The target is a response regulator receiver domain-containing protein from Actinomycetes.

Target sequence: MATVLIVEDDPLIASFIQKALVRRGHDVEWVQTGKAALDRIDKTGVDLQLLDLGLPDIDGLDVLRQLKERGDQTPVIVITSRSDPVDRSKAESFGVKAYLTKPFPLADLFALVDAAL

Starting antibody Fv, numbered sequentially along each chain: VH: EVQLLESGGGVVQPGGSLRLSCAASGFTFDDYNMNWVRQAPGRGLEWVSAIIVRGGNTYYADSVKGRFTISRDNSKNTLYLQMNSLRAEDTAVYYCAKENFDPNSWFPDFNIKYWGQGTLVTVSS VL: DIVMTQSPLSLPVTPGEPASISCRSSQSLVDRGGNTYLDWYLQKPGQSPQLLIYLVSNRASGVPDRFSGSGSGTDFTLKISRVEAEDVGVYYCMQNIQLHYTFGQGTRLEIK

Predicted complex (target, then binder):
């Protein structure tokens, strides 16, 4: 069992991911903004972050940059509709565990989460 | 092909114990949540217990909590239900049931699609 | 536990006629994202239960299109547009919003 933080502003998508991971025995928390994600990570106890890049307040790539500057070691899987190779390359430069484009098969989500933990 | 085969049912006195087994095949057992559901003679379905993949979290209906223990042996692809302090009300056919989802969809449609044929537990005379 | 209440409990139907079964839950079955977790099962005589409808309105594989599900929140309906002899059995609704599943009491559908 792990504590997974979903960073996603679309309630439908967040609820899909939450339902799936709760059914796999994980604790799941959900925030809707990049600032809320940074605040939650600072309080520790998050084992994995699922991060959308398209957030309403700050770009998810800026969330990754700030976490790197803080020395944060929390594993990150990017889950996003953004398919631009530049975005993928930037996320990879911050050491994310994986980059998963929406929509995705449940099998892929489960495999990536298992591998990151 | 998913197959679930229950065993271990029988006649037992009130206060007695039984252990039910469910042999599973045709899927990667470790990757799925498993359930027990029972049906008393002439009565409706009652969910009894669930066990989560790998993590081992267990859940019980209030009617059996403290008396029944669900477990799994992933090396043997076998689900168990240890039933202690049995009562006449526990008389039922017990079904082993596999939770299902579409691995190729992102839509989380978890449901109980696959059921065994059941094993009868009769408590008392 | 979420209580699931079905009506009617007994449903005699003339072949070829429609049938309707109601299910009510004691709590909302809608999650934070707006998804609704209500399933229907059919147990034919002498058989194990089989999944009929999932997530309110989606037919399981092999289920004829004369079966349809609808509803929202706490009130749900299963409809059979034209009942056939093979439809005889007991129909159950089930909530799966929790890992604590609960079934309705069952509706016995019979040909009269």
């Amino acid at each position: 069992m792990a504590t997974v933080l979903i960073v996603e502003d679309d309630p439908l998508i967040a609820s899909f991911i939450q339902k799936a991971l709760v059914r796999r025995g994980h604790d799941v928390e959900w925030v809707q903004t990049g600032k809320a994600a940074l605040d939650r990570i600072d309080k520790t106890g998050v084992d994995l972050q699922l991060l959308d890049l398209g957030l309403p307040d700050i770009d998810g790539l800026d969330v990754l940059r700030q976490l790197k500057e803080r020395g944060d070691q929390t594993p990150v899987i990017v889950i996003t509709s953004r398919s631009d190779p530049v975005d993928r390359s930037k996320a990879e430069s911050f050491g994310v565990k994986a980059y998963l484009t929406k929509p995705f098969p449940l099998a892929d989500l489960f495999a990536l989460v298992d591998a990151a933990l | 092909e998913v197959q679930l085969l229950e065993s271990g049912g029988g006649v037992v006195q009130p206060g007695g114990s039984l252990r039910l087994s469910c042999a599973a095949s045709g899927f990667t057992f470790d990757d799925y949540n498993m359930n027990w559901v029972r049906q008393a003679p002439g009565r409706g379905l009652e969910w009894v217990s669930a066990i989560i993949v790998r993590g081992g979290n267990t859940y019980y209906a209030d009617s059996v909590k403290g008396r029944f223990t669900i477990s799994r042996d992933n090396s043997k692809n076998t689900l168990y239900l240890q039933m202690n302090s049995l009562r006449a009300e526990d008389t039922a056919v017990y079904y082993c049931a596999k939770e299902n989802f579409d691995p190729n969809s992102w839509f989380p449609d978890f449901n109980i699609k696959y059921w065994g044929q059941g094993t009868l537990v009769t408590v008392s005379s | 536990d979420i209580v699931m209440t079905q009506s009617p409990l007994s449903l005699p139907v003339t072949p070829g006629e429609p049938a309707s079964i109601s299910c009510r839950s004691s709590q909302s079955l809608v999650d934070r994202g707006g998804n609704t977790y209500l399933d229907w099962y059919l147990q034919k005589p002498g058989q194990s239960p089989q999944l009929l409808i999932y997530l309110v309105s989606n037919r399981a594989s092999g289920v004829p299109d004369r079966f349809s599900g609808s509803g929202s929140g706490t009130d749900f309906t299963l409809k059979i547009s034209r009942v056939e002899a093979e439809d005889v059995g007991v129909y159950y609704c089930m909530q799966n919003i929790q890992l604590h599943y609960t079934f309705g009491q069952g509706t016995r559908l019979e040909i009269k």

All structures and outcomes here come from a structural model, so they are plausible predictions that no experiment has checked.

## Heavy-chain 33

The first variant makes the change N33V in CDR-H1, where the asparagine hydrogen-bonds to the backbone of target R23. It is a better predicted binder and becomes the incumbent. Valine packs against R23, as does heavy-chain I52 now, and heavy-chain V53 gains a backbone hydrogen bond to it. Some contacts go, including the bond from heavy-chain D31 to target R24, but a snugger fit around R23 probably outweighs them.

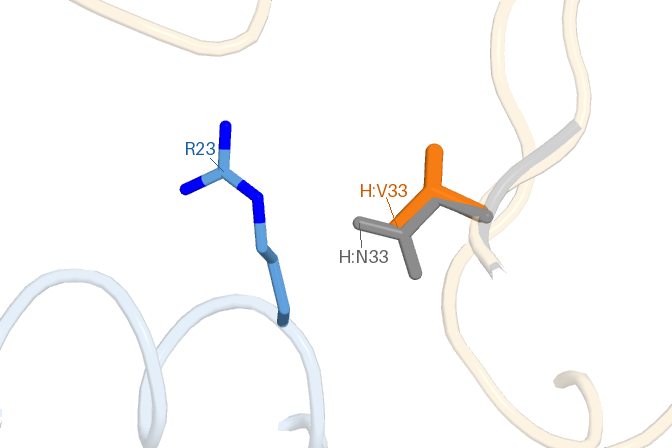
Heavy-chain N33V beside target R23, with the old side chain overlaid in gray, the new one in orange and the target in blue. Each close-up shows one of several predicted models, with close polar atoms joined by dashes; the text counts only contacts that most of the models share.

## Heavy-chain 52, 57 and 101, light-chain 37

Heavy-chain I52D, N57K and F101Y arrive with light-chain Y37W. On the target, I52 packs against R23 and R24, N57 grazes M1 and G25, F101 touches F16, A20 and L106, and Y37 lies against K19.

The set is predicted to strengthen binding and is carried forward. D52 settles on target G25, K57 packs on M1 and G25 and forms a salt bridge with D27, Y101 meets L106 and F110, and W37 stays on K19. Heavy-chain D31 also gains a salt bridge to target R24. Better charge pairing may help, though no single change can take the credit.

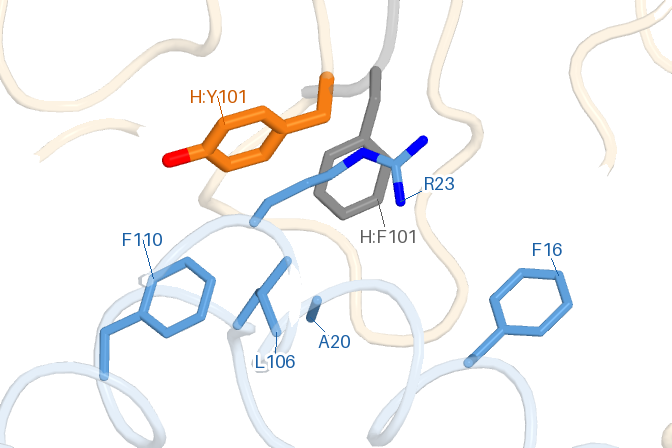
Heavy-chain F101Y among target F16, A20, R23, L106 and F110.

## Light-chain 58

N58K replaces a CDR-L2 residue with no steady hold on the target. The prediction is essentially unchanged, and the incumbent stays. Lysine finds no lasting partner either.

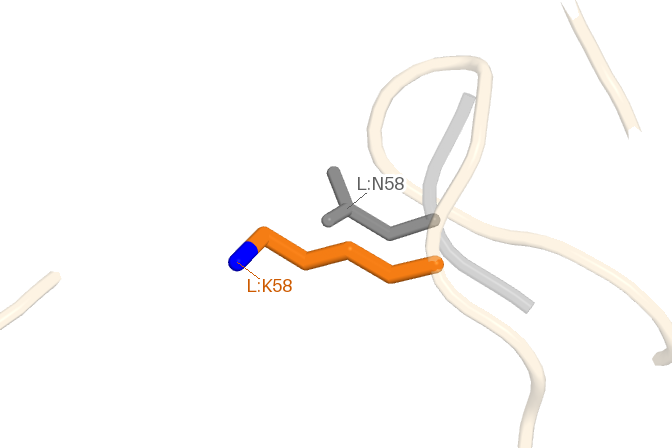
Light-chain N58K, with no target residue near enough to draw.

## Heavy-chain 53, 54, 108 and 110

This variant combines V53T, R54N, P108G and F110R. V53 and R54 hold the target backbone at R23 and R24, and R54 also pairs with D114. In CDR-H3, P108 packs against target F16 and L106, and F110 against K19, A20 and R23.

It comes out far behind in the prediction, with no reliable pose to inspect. Glycine could loosen the loop, and arginine would face a positive patch, but the effects cannot be separated.

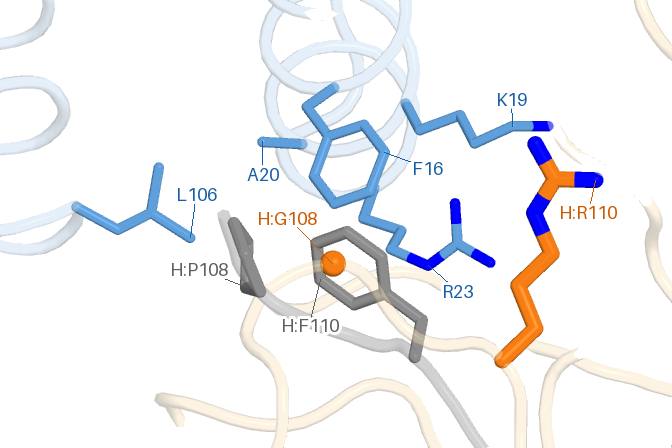
Heavy-chain F110R and P108G, laid onto the incumbent's pose near target F16, K19, A20, R23 and L106.

## Light-chain 99

L99V shortens a CDR-L3 side chain that rests on target R23. The result is a poorer predicted binder. Valine only brushes the arginine, suggesting that leucine's extra reach matters.

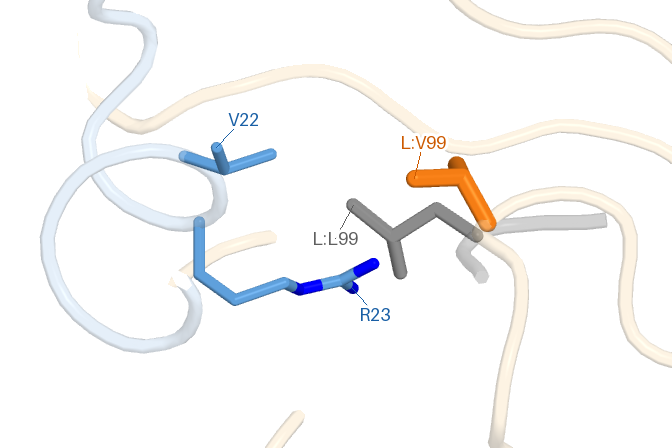
Light-chain L99V next to target V22 and R23.

## Heavy-chain 105

S105A removes the hydroxyl from a CDR-H3 residue whose backbone hydrogen-bonds to that of target L106. Predicted binding holds level, and serine is kept. Alanine makes the same bond, so the hydroxyl appears dispensable.

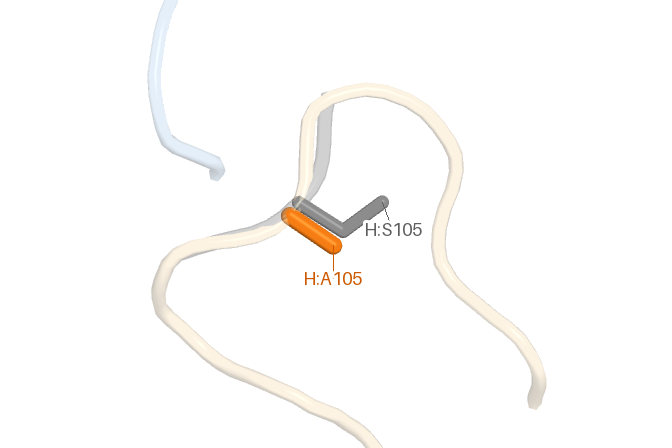
Heavy-chain S105A, with no target residue within drawing range.

## Heavy-chain 52

D52I restores the original isoleucine where aspartate packs on target G25. This is predicted to weaken binding. Isoleucine only skims target V22, R23 and G25, while heavy-chain V53 and R54 lose their hydrogen bonds to the target backbone. In this setting, aspartate seems to help seat the whole CDR-H2 loop.

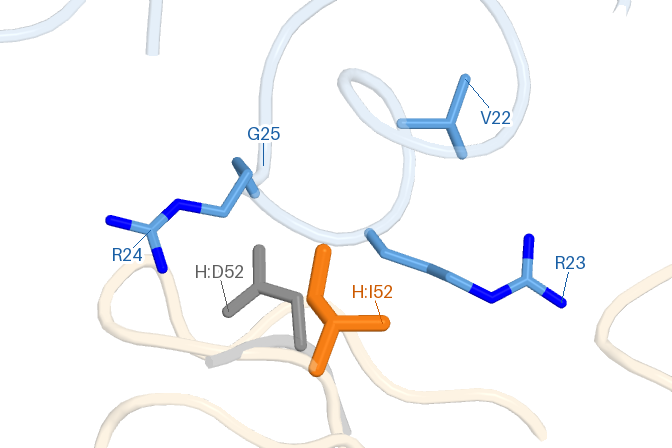
Heavy-chain D52I beside target V22, R23, R24 and G25.

## Light-chain 32

R32S takes away a CDR-L1 arginine lying against target W30. The variant draws level with the incumbent in the prediction and is not adopted. Serine has only glancing contact with target P11, S15 and W30, so the arginine's packing probably contributes little.

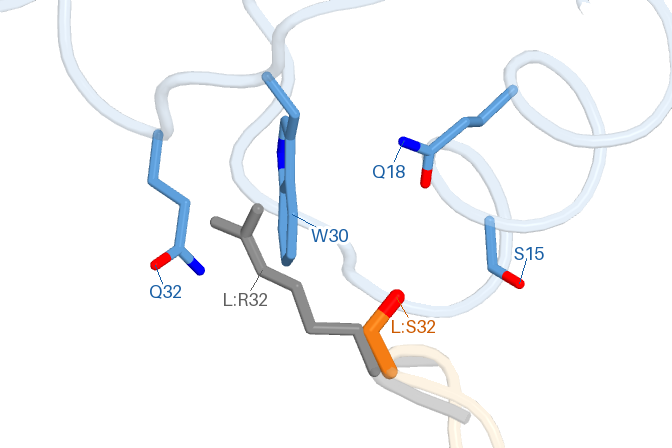
Light-chain R32S near target S15, Q18, W30 and Q32.

## Heavy-chain 53

V53T now comes alone, replacing a valine that packs on target R24 and bonds backbone to backbone with R23. Predicted binding is about the same, and valine stays. Threonine keeps that bond and adds another to the R23 backbone, perhaps offsetting the lost packing. By itself, it is unlikely to explain the earlier combination's collapse.

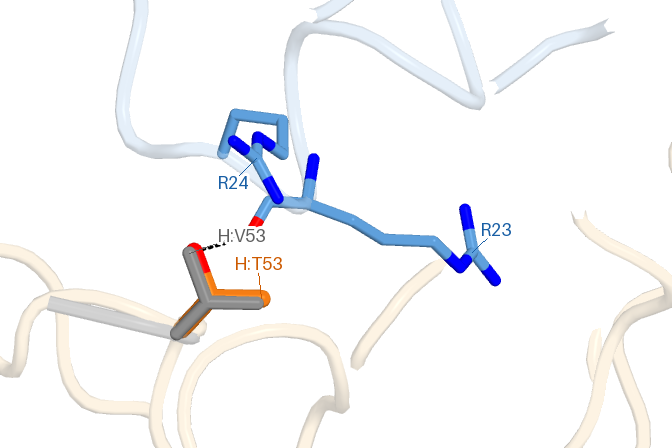
Heavy-chain V53T with target R23 and R24.

## Heavy-chain 31, 104, 107 and 110

The changes are D31F, N104Q, F107W and F110R. On the target, D31 pairs with R24, N104 grazes P105, F107 packs on L12, and F110 covers K19, A20 and R23.

This is a much poorer predicted binder, and its pose is too uncertain to read. F110R has now featured in both collapses, which makes it a suspect, although removing the D31 salt bridge could also hurt.

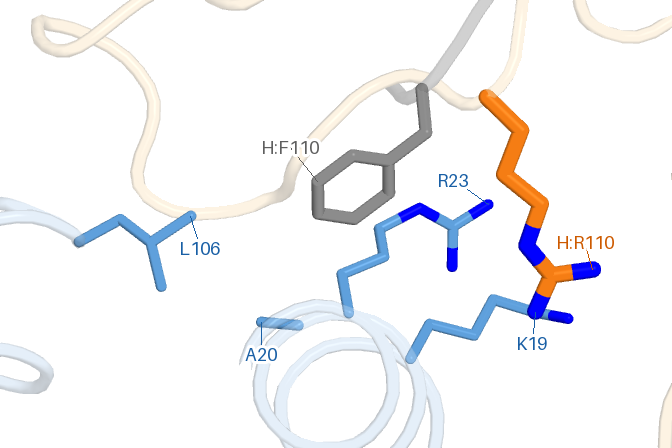
Heavy-chain F110R, placed on the incumbent's pose by target K19, A20, R23 and L106.

## Heavy-chain 103 and 110, light-chain 33 and 35

Heavy-chain P103I and F110V join light-chain G33N and N35Y. P103 makes backbone hydrogen bonds with target L106 and A107, and F110 sits on the K19–R23 patch. G33 lightly touches target P11, L12 and S15, and N35 just reaches L12.

Together they are predicted to weaken binding sharply, leaving no trustworthy pose. Losing the proline's rigidity or the aromatic ring could be responsible, as could crowding in CDR-L1.

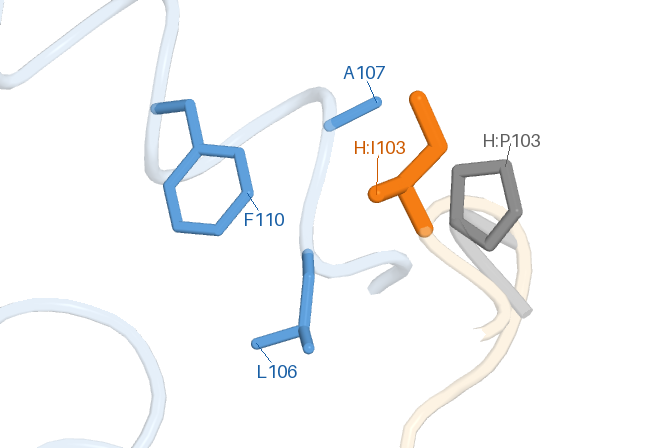
Heavy-chain P103I near target L106, A107 and F110.

## Heavy-chain 54

R54L replaces an arginine that pairs with target D114 and hydrogen-bonds to the R24 backbone, while sitting close to R24's like charge. The variant comes out behind in the prediction. Leucine scarcely reaches R24, so the lost polar contacts apparently matter more than any repulsion relieved.

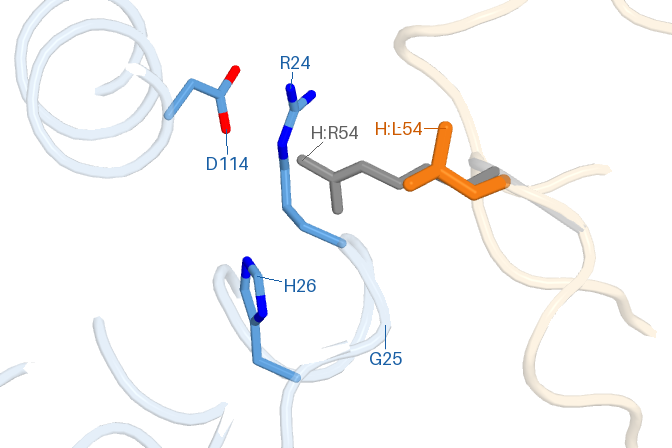
Heavy-chain R54L with target R24, G25, H26 and D114.

## Heavy-chain 110

F110D puts an acid in place of the ring covering target K19, A20 and R23. On its own, it yields a far poorer predicted binder. Aspartate does form a salt bridge with R23, but it leaves K19 and A20, and light-chain D31 loses its salt bridge to K19. New light-chain hydrogen bonds do not compensate. Despite its positive charge, this patch seems to need broad nonpolar cover, which fits the earlier arginine and valine variants too.

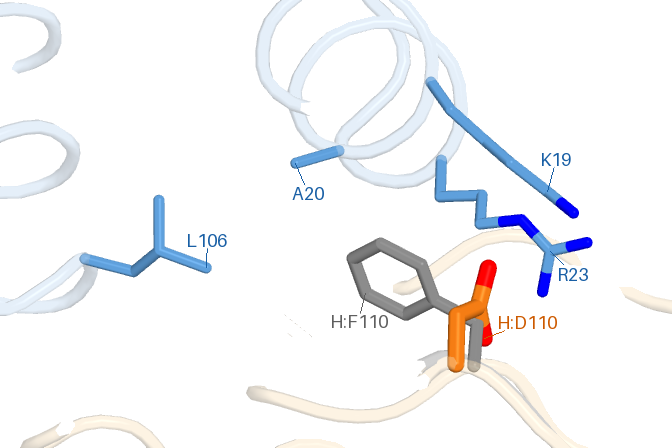
Heavy-chain F110D against target K19, A20, R23 and L106.

## Heavy-chain 104

N104S trims a CDR-H3 residue that only grazes target P105. The prediction hardly moves, and the incumbent stands. Serine's contact is equally faint, suggesting that little depends on this side chain.

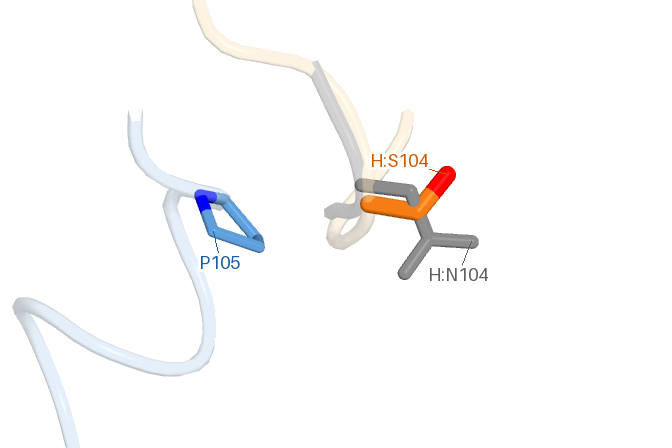
Heavy-chain N104S beside target P105.

## Heavy-chain 52 and 57, light-chain 35 and 37

Heavy-chain D52I and K57N and light-chain W37Y restore starting residues, alongside light-chain N35I. On the target, D52 touches G25, K57 pairs with D27, W37 packs on K19, and N35 brushes L12.

The variant falls far behind in the prediction. I35 gains packing on target L12 and F16, I52 meets R23, and Y37 still touches K19. However, the salt bridges to target D27 and K19 disappear, as does the bond from heavy-chain R54 to the R24 backbone. The drop exceeds that of D52I alone, so the other changes probably add to it.

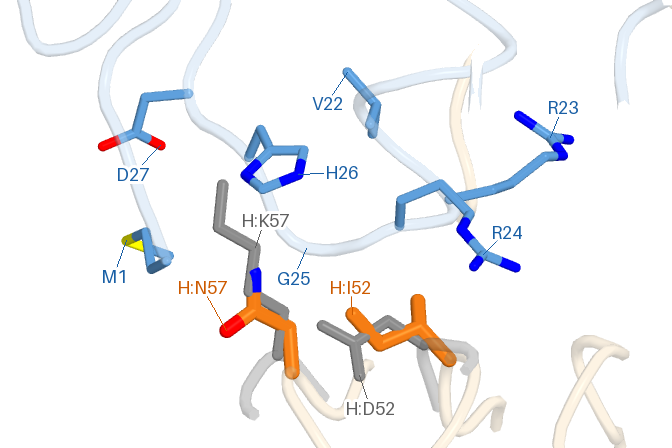
Heavy-chain D52I and K57N near target M1, V22, R23, R24, G25, H26 and D27.

## What the target asks of a binder

The best design carries heavy-chain N33V, I52D, N57K and F101Y with light-chain Y37W. It is a far better predicted binder than the start, with a confidently modelled interface.

Final sequence: VH: EVQLLESGGGVVQPGGSLRLSCAASGFTFDDYVMNWVRQAPGRGLEWVSAIDVRGGKTYYADSVKGRFTISRDNSKNTLYLQMNSLRAEDTAVYYCAKENYDPNSWFPDFNIKYWGQGTLVTVSS VL: DIVMTQSPLSLPVTPGEPASISCRSSQSLVDRGGNTWLDWYLQKPGQSPQLLIYLVSNRASGVPDRFSGSGSGTDFTLKISRVEAEDVGVYYCMQNIQLHYTFGQGTRLEIK

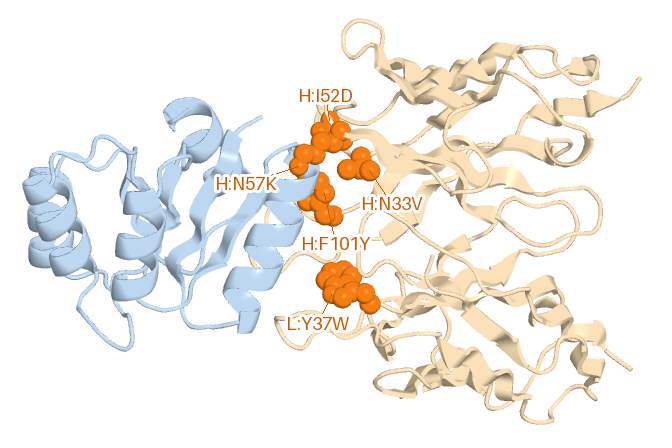
The final complex, with the target in pale blue, the binder in pale orange and the changed side chains as orange spheres.

The predictions favor enclosing target R23 with nonpolar side chains: valine at heavy-chain 33, phenylalanine at heavy-chain 110 and leucine at light-chain 99, with heavy-chain E99 supplying the countercharge. They also favor aspartate at heavy-chain 52 to seat CDR-H2, and arginine at 54 to reach target D114.

Other features are modelled but never tested alone. Heavy-chain D31 and K57 pair with target R24 and D27, and light-chain D31 and W37 hold K19. In CDR-H3, Y101, W106, F107 and P108 cover the largely hydrophobic surface around target L12, I13, F16, F104 and L106, while P103 and S105 bond to the target backbone.

Light-chain 32 and 58 and heavy-chain 53, 104 and 105 tolerate the changes tried. The predictions argue against shortening light-chain L99, making heavy-chain 52 or 54 hydrophobic, and above all giving up the ring at heavy-chain 110, even for a salt bridge.